The target was a PPC domain-containing protein from Desulfurococcaceae.

Target sequence: MKAVPLRIGEGGVVHAEIERAVASNGLKGGFITGIGGLSEADIGFYNPATREYAREHLEAGGEVIEVASLQGNYLITADGSVSVHLHIVAGLKGRVVAGHLLHGVVKPFLEVFLVETGGEVSEVFTHRAGRIR

Starting binder sequence: SPYDTWSREELERLERKYRNMAQDYLDEVEEAGDDEDDRAYYRSMRADELIELNRYRAALGLPPVS

The predicted pose of the binder on its target:
């Protein structure tokens, strides 16, 4: 099992920087954990009563979205792309928000570990493995 | 823009990635038939991929897609 530390600097796009690091380190699938700060985030929620998925945008303003927990996984899709799936628990202005992290921009930094379990992740998380086109 | 340090080649790869993912979810919607819960889920996932796709298309100077 291999663990790769990754520090994403201010202004980094969370998903893109993780995807770049997965690709450049030749990682084939595994899990993600991290802590740090964001200047903005889009967080997704499912409402079973309406069968709708909602998206909430958070802006830090003059503060920081304090990431208490960034958790997720990554895999290589059938066309060779990196798929990154993240959930977050974060604090901003006395409120705690948790959900599917759809987009995030780092401020001042985000400290991440990419842990490789191997290519079998694509065989288990089949909904995200994609299709050959 | 947070993408100013990304090469055009990297942005094009990411645009293609999200375009393919959005298509995969559209295919899942079509394959779900009359399962309303699955259709709602896959439509939502496609919508999220389209938002990200259009961030990369904007960085490349391309019009948005739906």
């Amino acid at each position: 099992m291999k663990a790769v530390p990754l520090r994403i600097g201010e202004g980094g796009v969370v998903h893109a920087e993780i995807e770049r690091a997965v690709a450049s380190n030749g990682l084939k699938g595994g899990f993600i954990t991290g802590i740090g700060g964001l200047s903005e985030a889009d967080i997704g929620f499912y409402n079973p009563a309406t069968r709708e998925y909602a998206r909430e945008h958070l802006e830090a303003g003059g503060e920081v979205i304090e990431v208490a927990s960034l958790q997720g996984n990554y895999l290589i899709t059938a066309d060779g792309s990196v798929s990154v799936h993240l959930h977050i628990v974060a604090g901003l202005k006395g409120r705690v928000v948790a959900g599917h992290l759809l987009h995030g921009v780092v401020k001042p930094f985000l400290e991440v570990f990419l842990v490789e379990t191997g290519g079998e992740v694509s065989e288990v998380f089949t909904h995200r493995a994609g299709r050959i086109r | 823009s947070p993408y100013d340090t990304w090469s055009r080649e990297e942005l094009e790869r990411l645009e293609r990635k999200y375009r393919n993912m959005a298509q995969d979810y559209l295919d899942e919607v079509e394959e779900a038939g009359d399962d309303e819960d699955d259709r709602a889920y896959y439509r939502s996932m496609r919508a999220d991929e389209l938002i990200e796709l259009n961030r990369y298309r904007a960085a490349l100077g391309l019009p948005p897609v739906s």

All structures and substitution effects were inferred from a structure prediction model rather than measured.

The first variant carried R55L, in helix 2 of the binder. The original arginine formed a salt bridge with target D42 and packed against target H103, but also lay near the like charge of the target's own R55. The substitution was predicted to weaken binding, so the starting design remained the parent sequence, the best so far and the basis for the next variant. The leucine variant could not be placed reliably on the target, possibly because a hydrocarbon side chain offered D42 no polar partner.

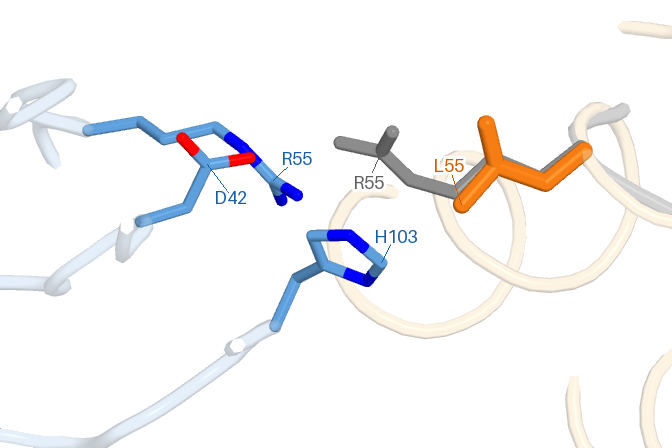
R55L laid onto the earlier design's pose, with the old side chain in gray, the new one in orange, and target D42, R55 and H103 in blue. In every panel, a dashed line is a polar contact in that particular model; some don't hold up in repeat predictions, and the text doesn't count them.

W6F altered the binder's N-terminal loop, where tryptophan rested against target A16 and R20. This variant scored above the parent sequence and replaced it. Phenylalanine kept those contacts and also reached target V13, although binder Y41 lost its packing against target Y53. The smaller ring probably fitted better against the nonpolar patch formed by V13 and A16.

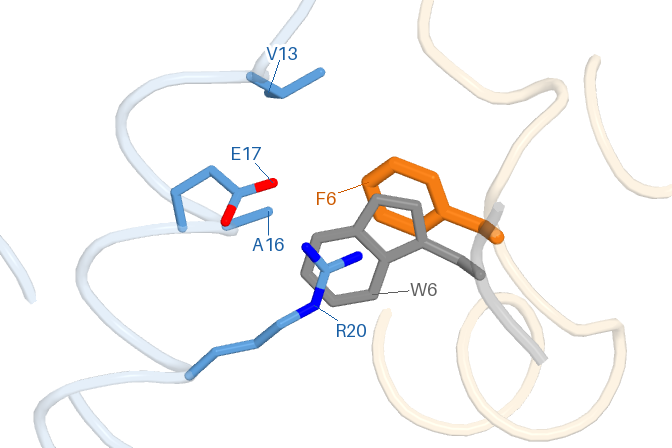
W6F shown with target V13, A16, E17 and R20.

In helix 2, A40S added a hydroxyl to an alanine that lay against target R51. Predicted binding was weaker, and alanine was retained. Serine still touched R51 and formed a hydrogen bond with target Y46, while binder D48 gained packing against target Y53. These gains did not explain the decline, though the cost of stripping water from the hydroxyl may have outweighed them.

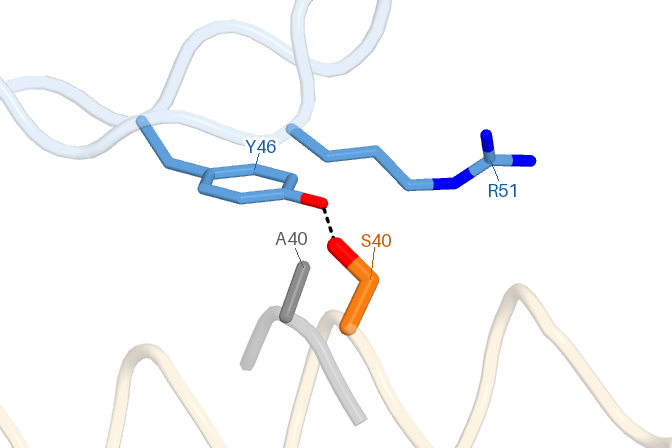
A40S shown with target Y46 and R51.

Binder Y56, near the end of helix 2, only grazed target V13 and A16. The Y56L variant scored far below the parent sequence and was discarded. No dependable binding geometry emerged. The tyrosine's marginal contacts did not account for so large an effect, suggesting that it might support the binder's own fold.

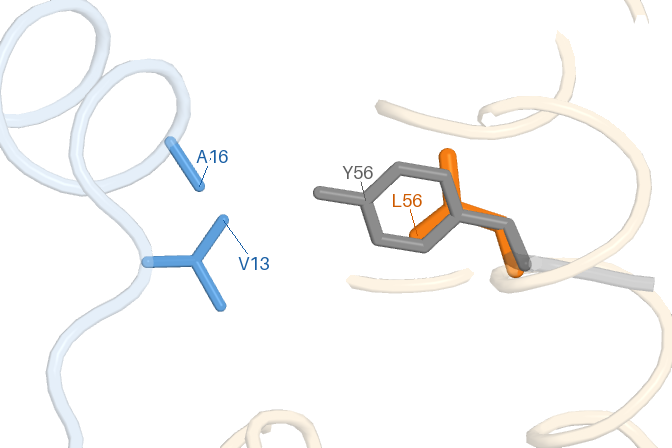
Y56L beside target V13 and A16.

F6D placed a carboxylate in the loop where phenylalanine packed against target V13, A16 and R20. The substitution was expected to reduce affinity sharply and was not kept. The modelled complex was too uncertain to assign contacts. Although aspartate could in principle pair with R20, a short, charged side chain was probably a poor replacement for a ring covering V13 and A16.

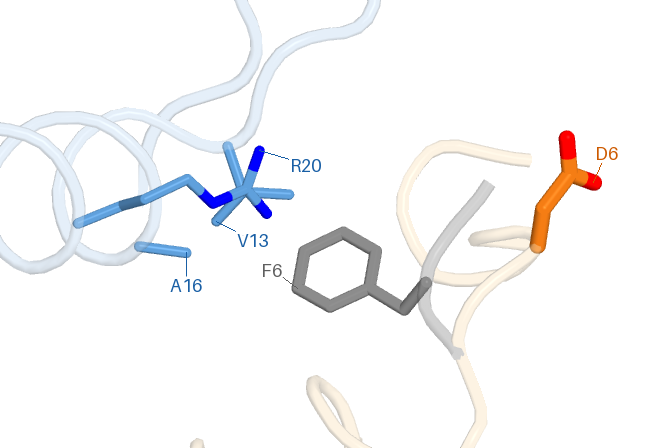
F6D beside target V13, A16 and R20.

E52Y replaced a helix 2 glutamate that formed a salt bridge with target R55 and both hydrogen-bonded to and packed against target H103. Predicted binding was much weaker, so glutamate stayed. The model found no convincing placement for this variant. Tyrosine removed a negative charge and added bulk, either of which could have disrupted this polar site.

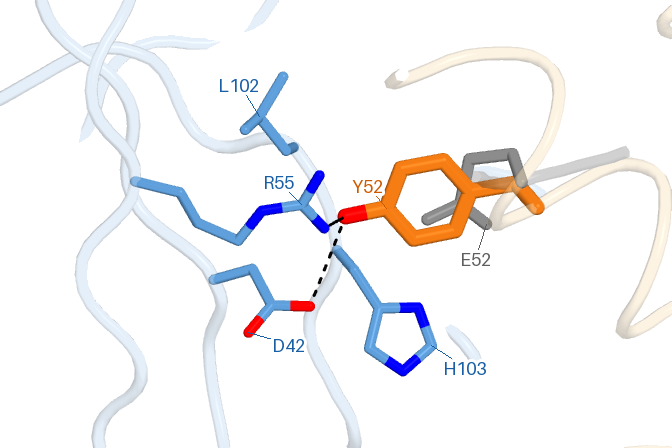
E52Y with target D42, R55, L102 and H103.

In helix 1, N20E changed an asparagine that made only light contact with target D79. The variant scored below the parent sequence and was set aside. The new glutamate lay close to D79, making repulsion between the carboxylates a likely cause. Binder K17 also lost its packing against target S81, and binder D27 lost its packing and salt bridge with target R131.

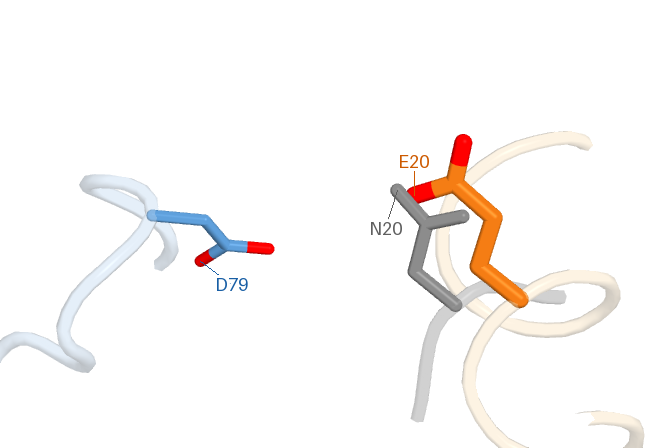
N20E shown with target D79.

A40K put a long, positively charged side chain in place of the binder alanine next to target R51. It was predicted to weaken binding greatly and was rejected. The binder shifted on the target, and the lysine only brushed target T50, R51 and E52. Binder P2, F6 and K17 lost packing against target V105, V13 and E19, respectively, despite new contacts elsewhere, such as binder F6 with target E17. Together with the serine result, this suggested that position 40 suited a small, nonpolar residue.

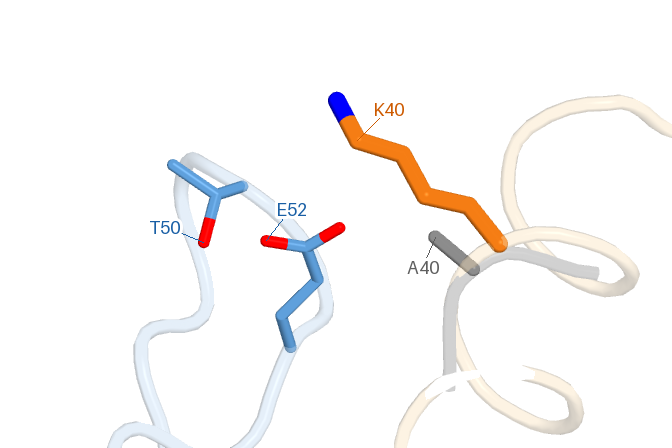
A40K with target T50 and E52, the old binder laid onto the new pose.

Near the start of helix 2, D37S removed an aspartate that formed a salt bridge with target R51. Predicted binding was essentially unchanged, and the parent sequence was kept. Serine made no persistent target contact, and binder E36 and A40 also lost their contacts with R51, while binder Y41 regained packing against target Y53. The charge pairs around R51 therefore seemed either to contribute little or to be readily compensated.

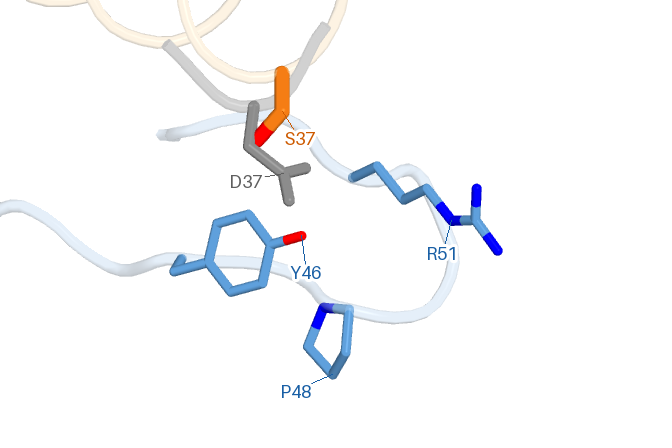
D37S with target Y46, P48 and R51.

Y42Q exchanged a helix 2 tyrosine that leaned on target H127 for glutamine. The substitution was expected to reduce affinity and was not carried forward. Glutamine had no stable partner on the target. Binder D48 traded its salt bridge with target R55 for contacts with target Y53 and H100, and binder N20 gained packing against target R133. The aromatic ring probably offered H127 a surface that a flexible amide could not.

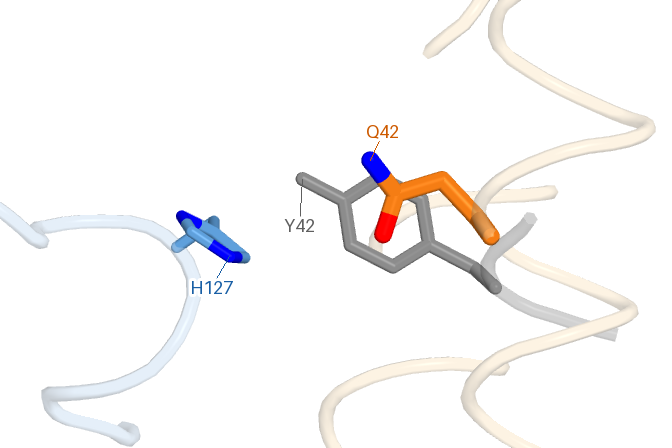
Y42Q beside target H127.

Y56F removed only the hydroxyl from the binder tyrosine at the fringe of target V13 and A16. Predicted binding was far weaker, and tyrosine was retained. As with leucine, the binder's position on the target became uncertain. Since keeping the ring was not enough, the hydroxyl appeared to matter, perhaps through a hydrogen bond within the binder; the target contacts offered no explanation.

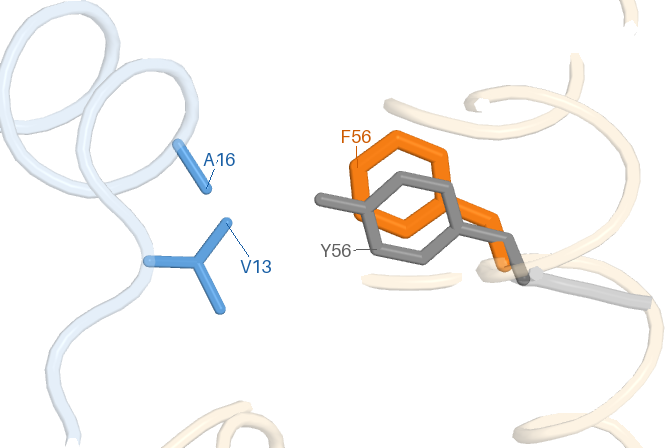
Y56F shown with target V13 and A16.

E10D shortened a helix 1 glutamate that was paired with target R20. This variant scored below the parent sequence and was dropped. Aspartate preserved the salt bridge, but binder K17 lost packing against target E19, while binder N20 gained a hydrogen bond to target D79. Reaching R20 with a shorter side chain may have moved helix 1 into a less favorable position.

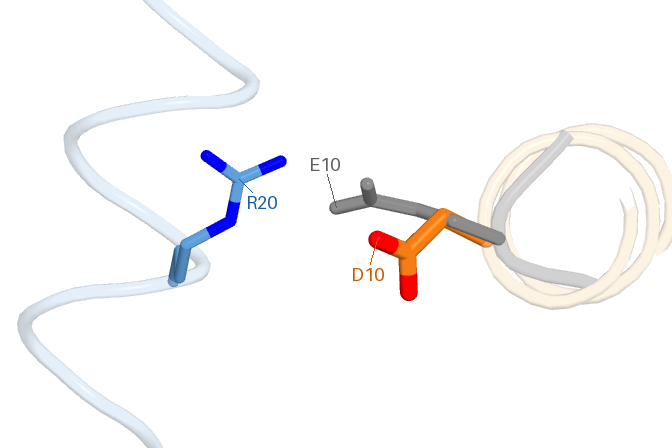
E10D shown with target R20.

F6L substituted an aliphatic side chain for the loop phenylalanine that covered target V13, A16 and R20. It was predicted to weaken binding substantially, and phenylalanine stayed. No reliable arrangement of the complex was obtained. Across the residues tried at position 6, hydrophobicity alone seemed insufficient: the site appeared to favor a flat aromatic ring, and phenylalanine over tryptophan.

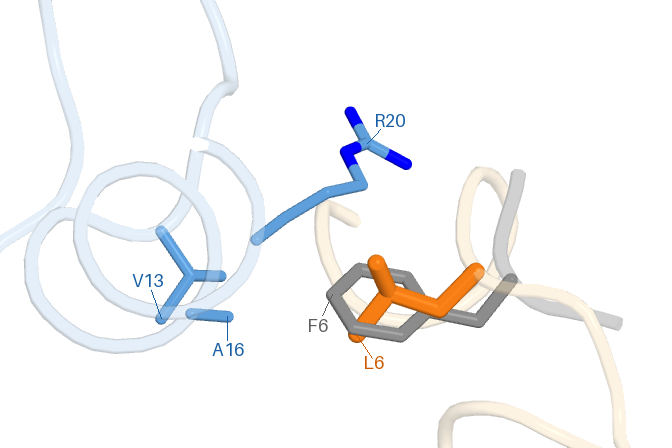
F6L with target V13, A16 and R20.

In helix 1, R13L replaced an arginine that formed a salt bridge with target E19. The variant scored far below the parent sequence and was discarded. Leucine made no lasting contact with the target, and the N-terminal loop rearranged, with binder P2 and F6 losing target V105 and V13 as F6 gained target E17. The charge pair with E19 may have helped hold this end of the binder in register.

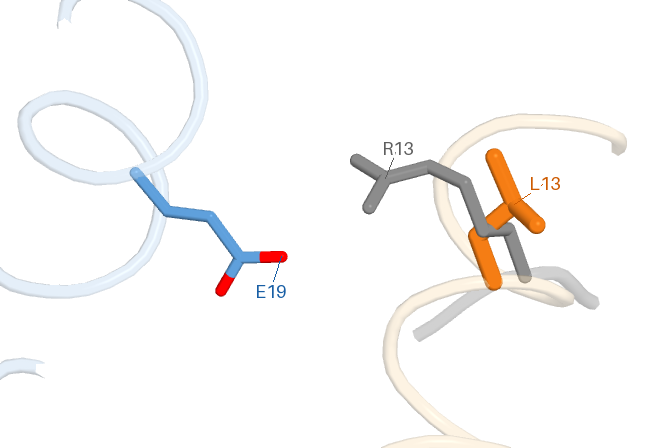
R13L beside target E19.

I51V trimmed one carbon from a helix 2 isoleucine that packed against target R55. Predicted binding was stronger, and the variant became the parent sequence, now carrying W6F and I51V. Valine touched target D42 and L102 as well as R55. One turn away, binder D48 gained packing against target Y53 and H100 and a hydrogen bond to H100. The smaller side chain probably let helix 2 settle more closely onto the target's strands.

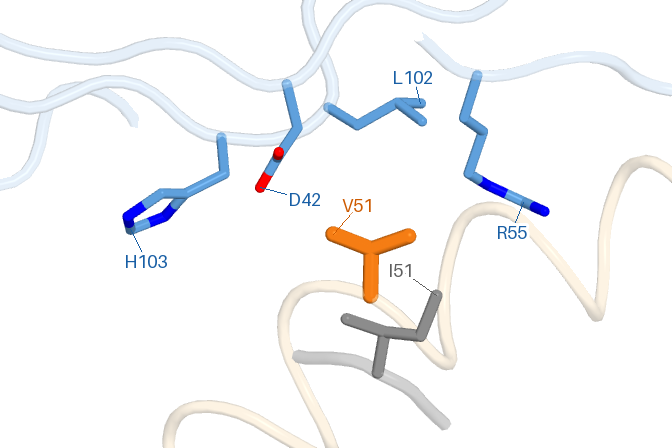
I51V with target D42, R55, L102 and H103.

Y25K changed a helix 1 tyrosine that made only glancing contact with target H127 and R128. The substitution was expected to reduce affinity greatly and was not adopted. Lysine found no consistent target partner, binder D48 lost its contacts with target Y53 and H100, and binder R55 came close to the like-charged target R55. These distant effects suggested that the tyrosine helped position the binder's helices.

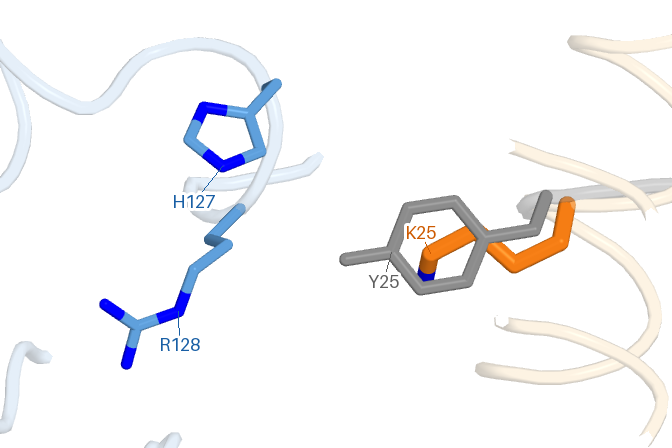
Y25K shown with target H127 and R128.

Y25Q put a neutral amide at the same binder position, on the edge of target H127 and R128. It also scored far below the parent sequence, which was retained. Glutamine just reached H127, and binder V51 lost its packing against target D42. Lysine's charge was thus unlikely to be the whole explanation for the previous result, and loss of the tyrosine ring was the more plausible common cause.

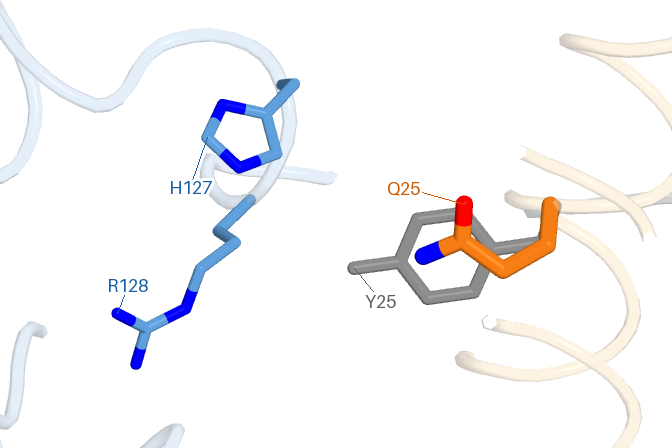
Y25Q shown with target H127 and R128.

R13K exchanged the binder arginine paired with target E19 for another positively charged residue. Predicted binding was much weaker, so arginine was kept. Lysine did not maintain the salt bridge or any other target contact. Taken with R13L, this suggested that the site needed arginine's longer reach and guanidinium group, beyond a positive charge alone.

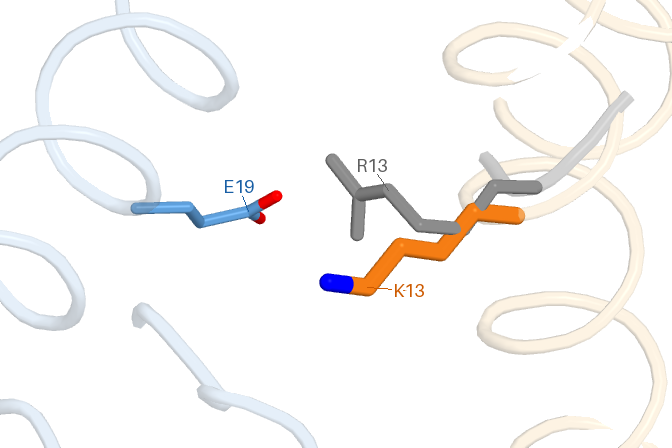
R13K beside target E19.

R55Y replaced the helix 2 arginine that, in the current parent sequence, formed salt bridges with target E40 and D42 and lay against target H103. The substitution was predicted to strengthen binding and was carried forward. Tyrosine hydrogen-bonded to D42 and packed against both D42 and H103, although the arginine's salt bridges were lost, as was the one between binder E10 and target R20. Unlike leucine, tyrosine combined a broad ring with a hydrogen-bond donor, which probably satisfied D42 without placing a positive charge near target R55.

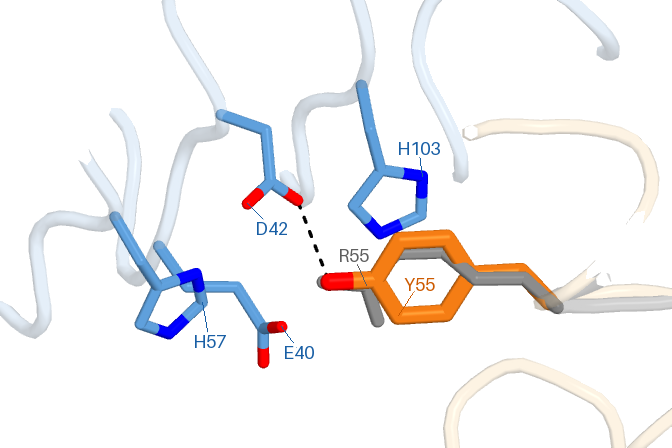
R55Y with target E40, D42, H57 and H103.

The best design combined W6F, I51V and R55Y. It scored far above the starting design, and its interface was predicted with confidence.

Final binder sequence: SPYDTFSREELERLERKYRNMAQDYLDEVEEAGDDEDDRAYYRSMRADELVELNYYRAALGLPPVS

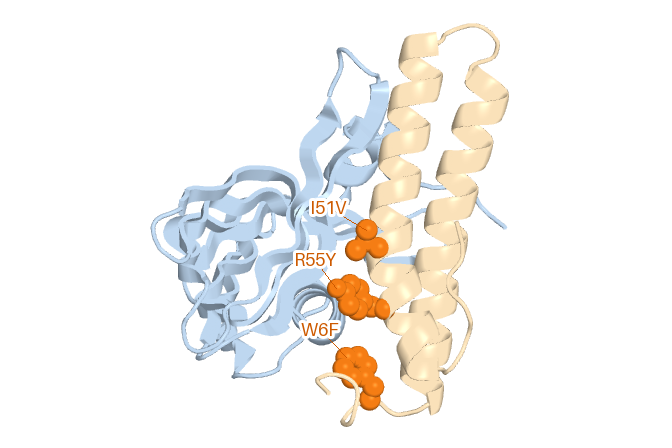
The final complex, with the target in pale blue, the binder in pale orange, and the side chains changed by W6F, I51V and R55Y as orange spheres.

Overall, the predictions favored a binder that covered target V13 and A16 with an aromatic ring at position 6, preferably phenylalanine, with binder P2 and Y3 also resting on V13. In helix 1, they favored arginine at position 13 to pair with target E19. Binder K17 also engaged E19, and binder D24, E28 and E31 met the basic stretch at target R131 and R133, although these positions were not varied.

Along helix 2, the preferred residues were a small, nonpolar alanine at 40, tyrosine at 42 against target H127, a compact valine at 51 against target L102, glutamate at 52 beside target H103, and tyrosine at 55 to bond with target D42. In this arrangement, binder D48 hydrogen-bonded to target Y53 and H100, whereas the salt bridges to target R51 appeared dispensable.

The predictions disfavored an acid at binder position 20 facing target D79, a shorter acid at 10, leucine at 55, and the non-aromatic replacements tried at 6 and 42. They also argued against replacing binder Y25 or Y56, which mattered far more to predicted binding than their slight target contacts suggested.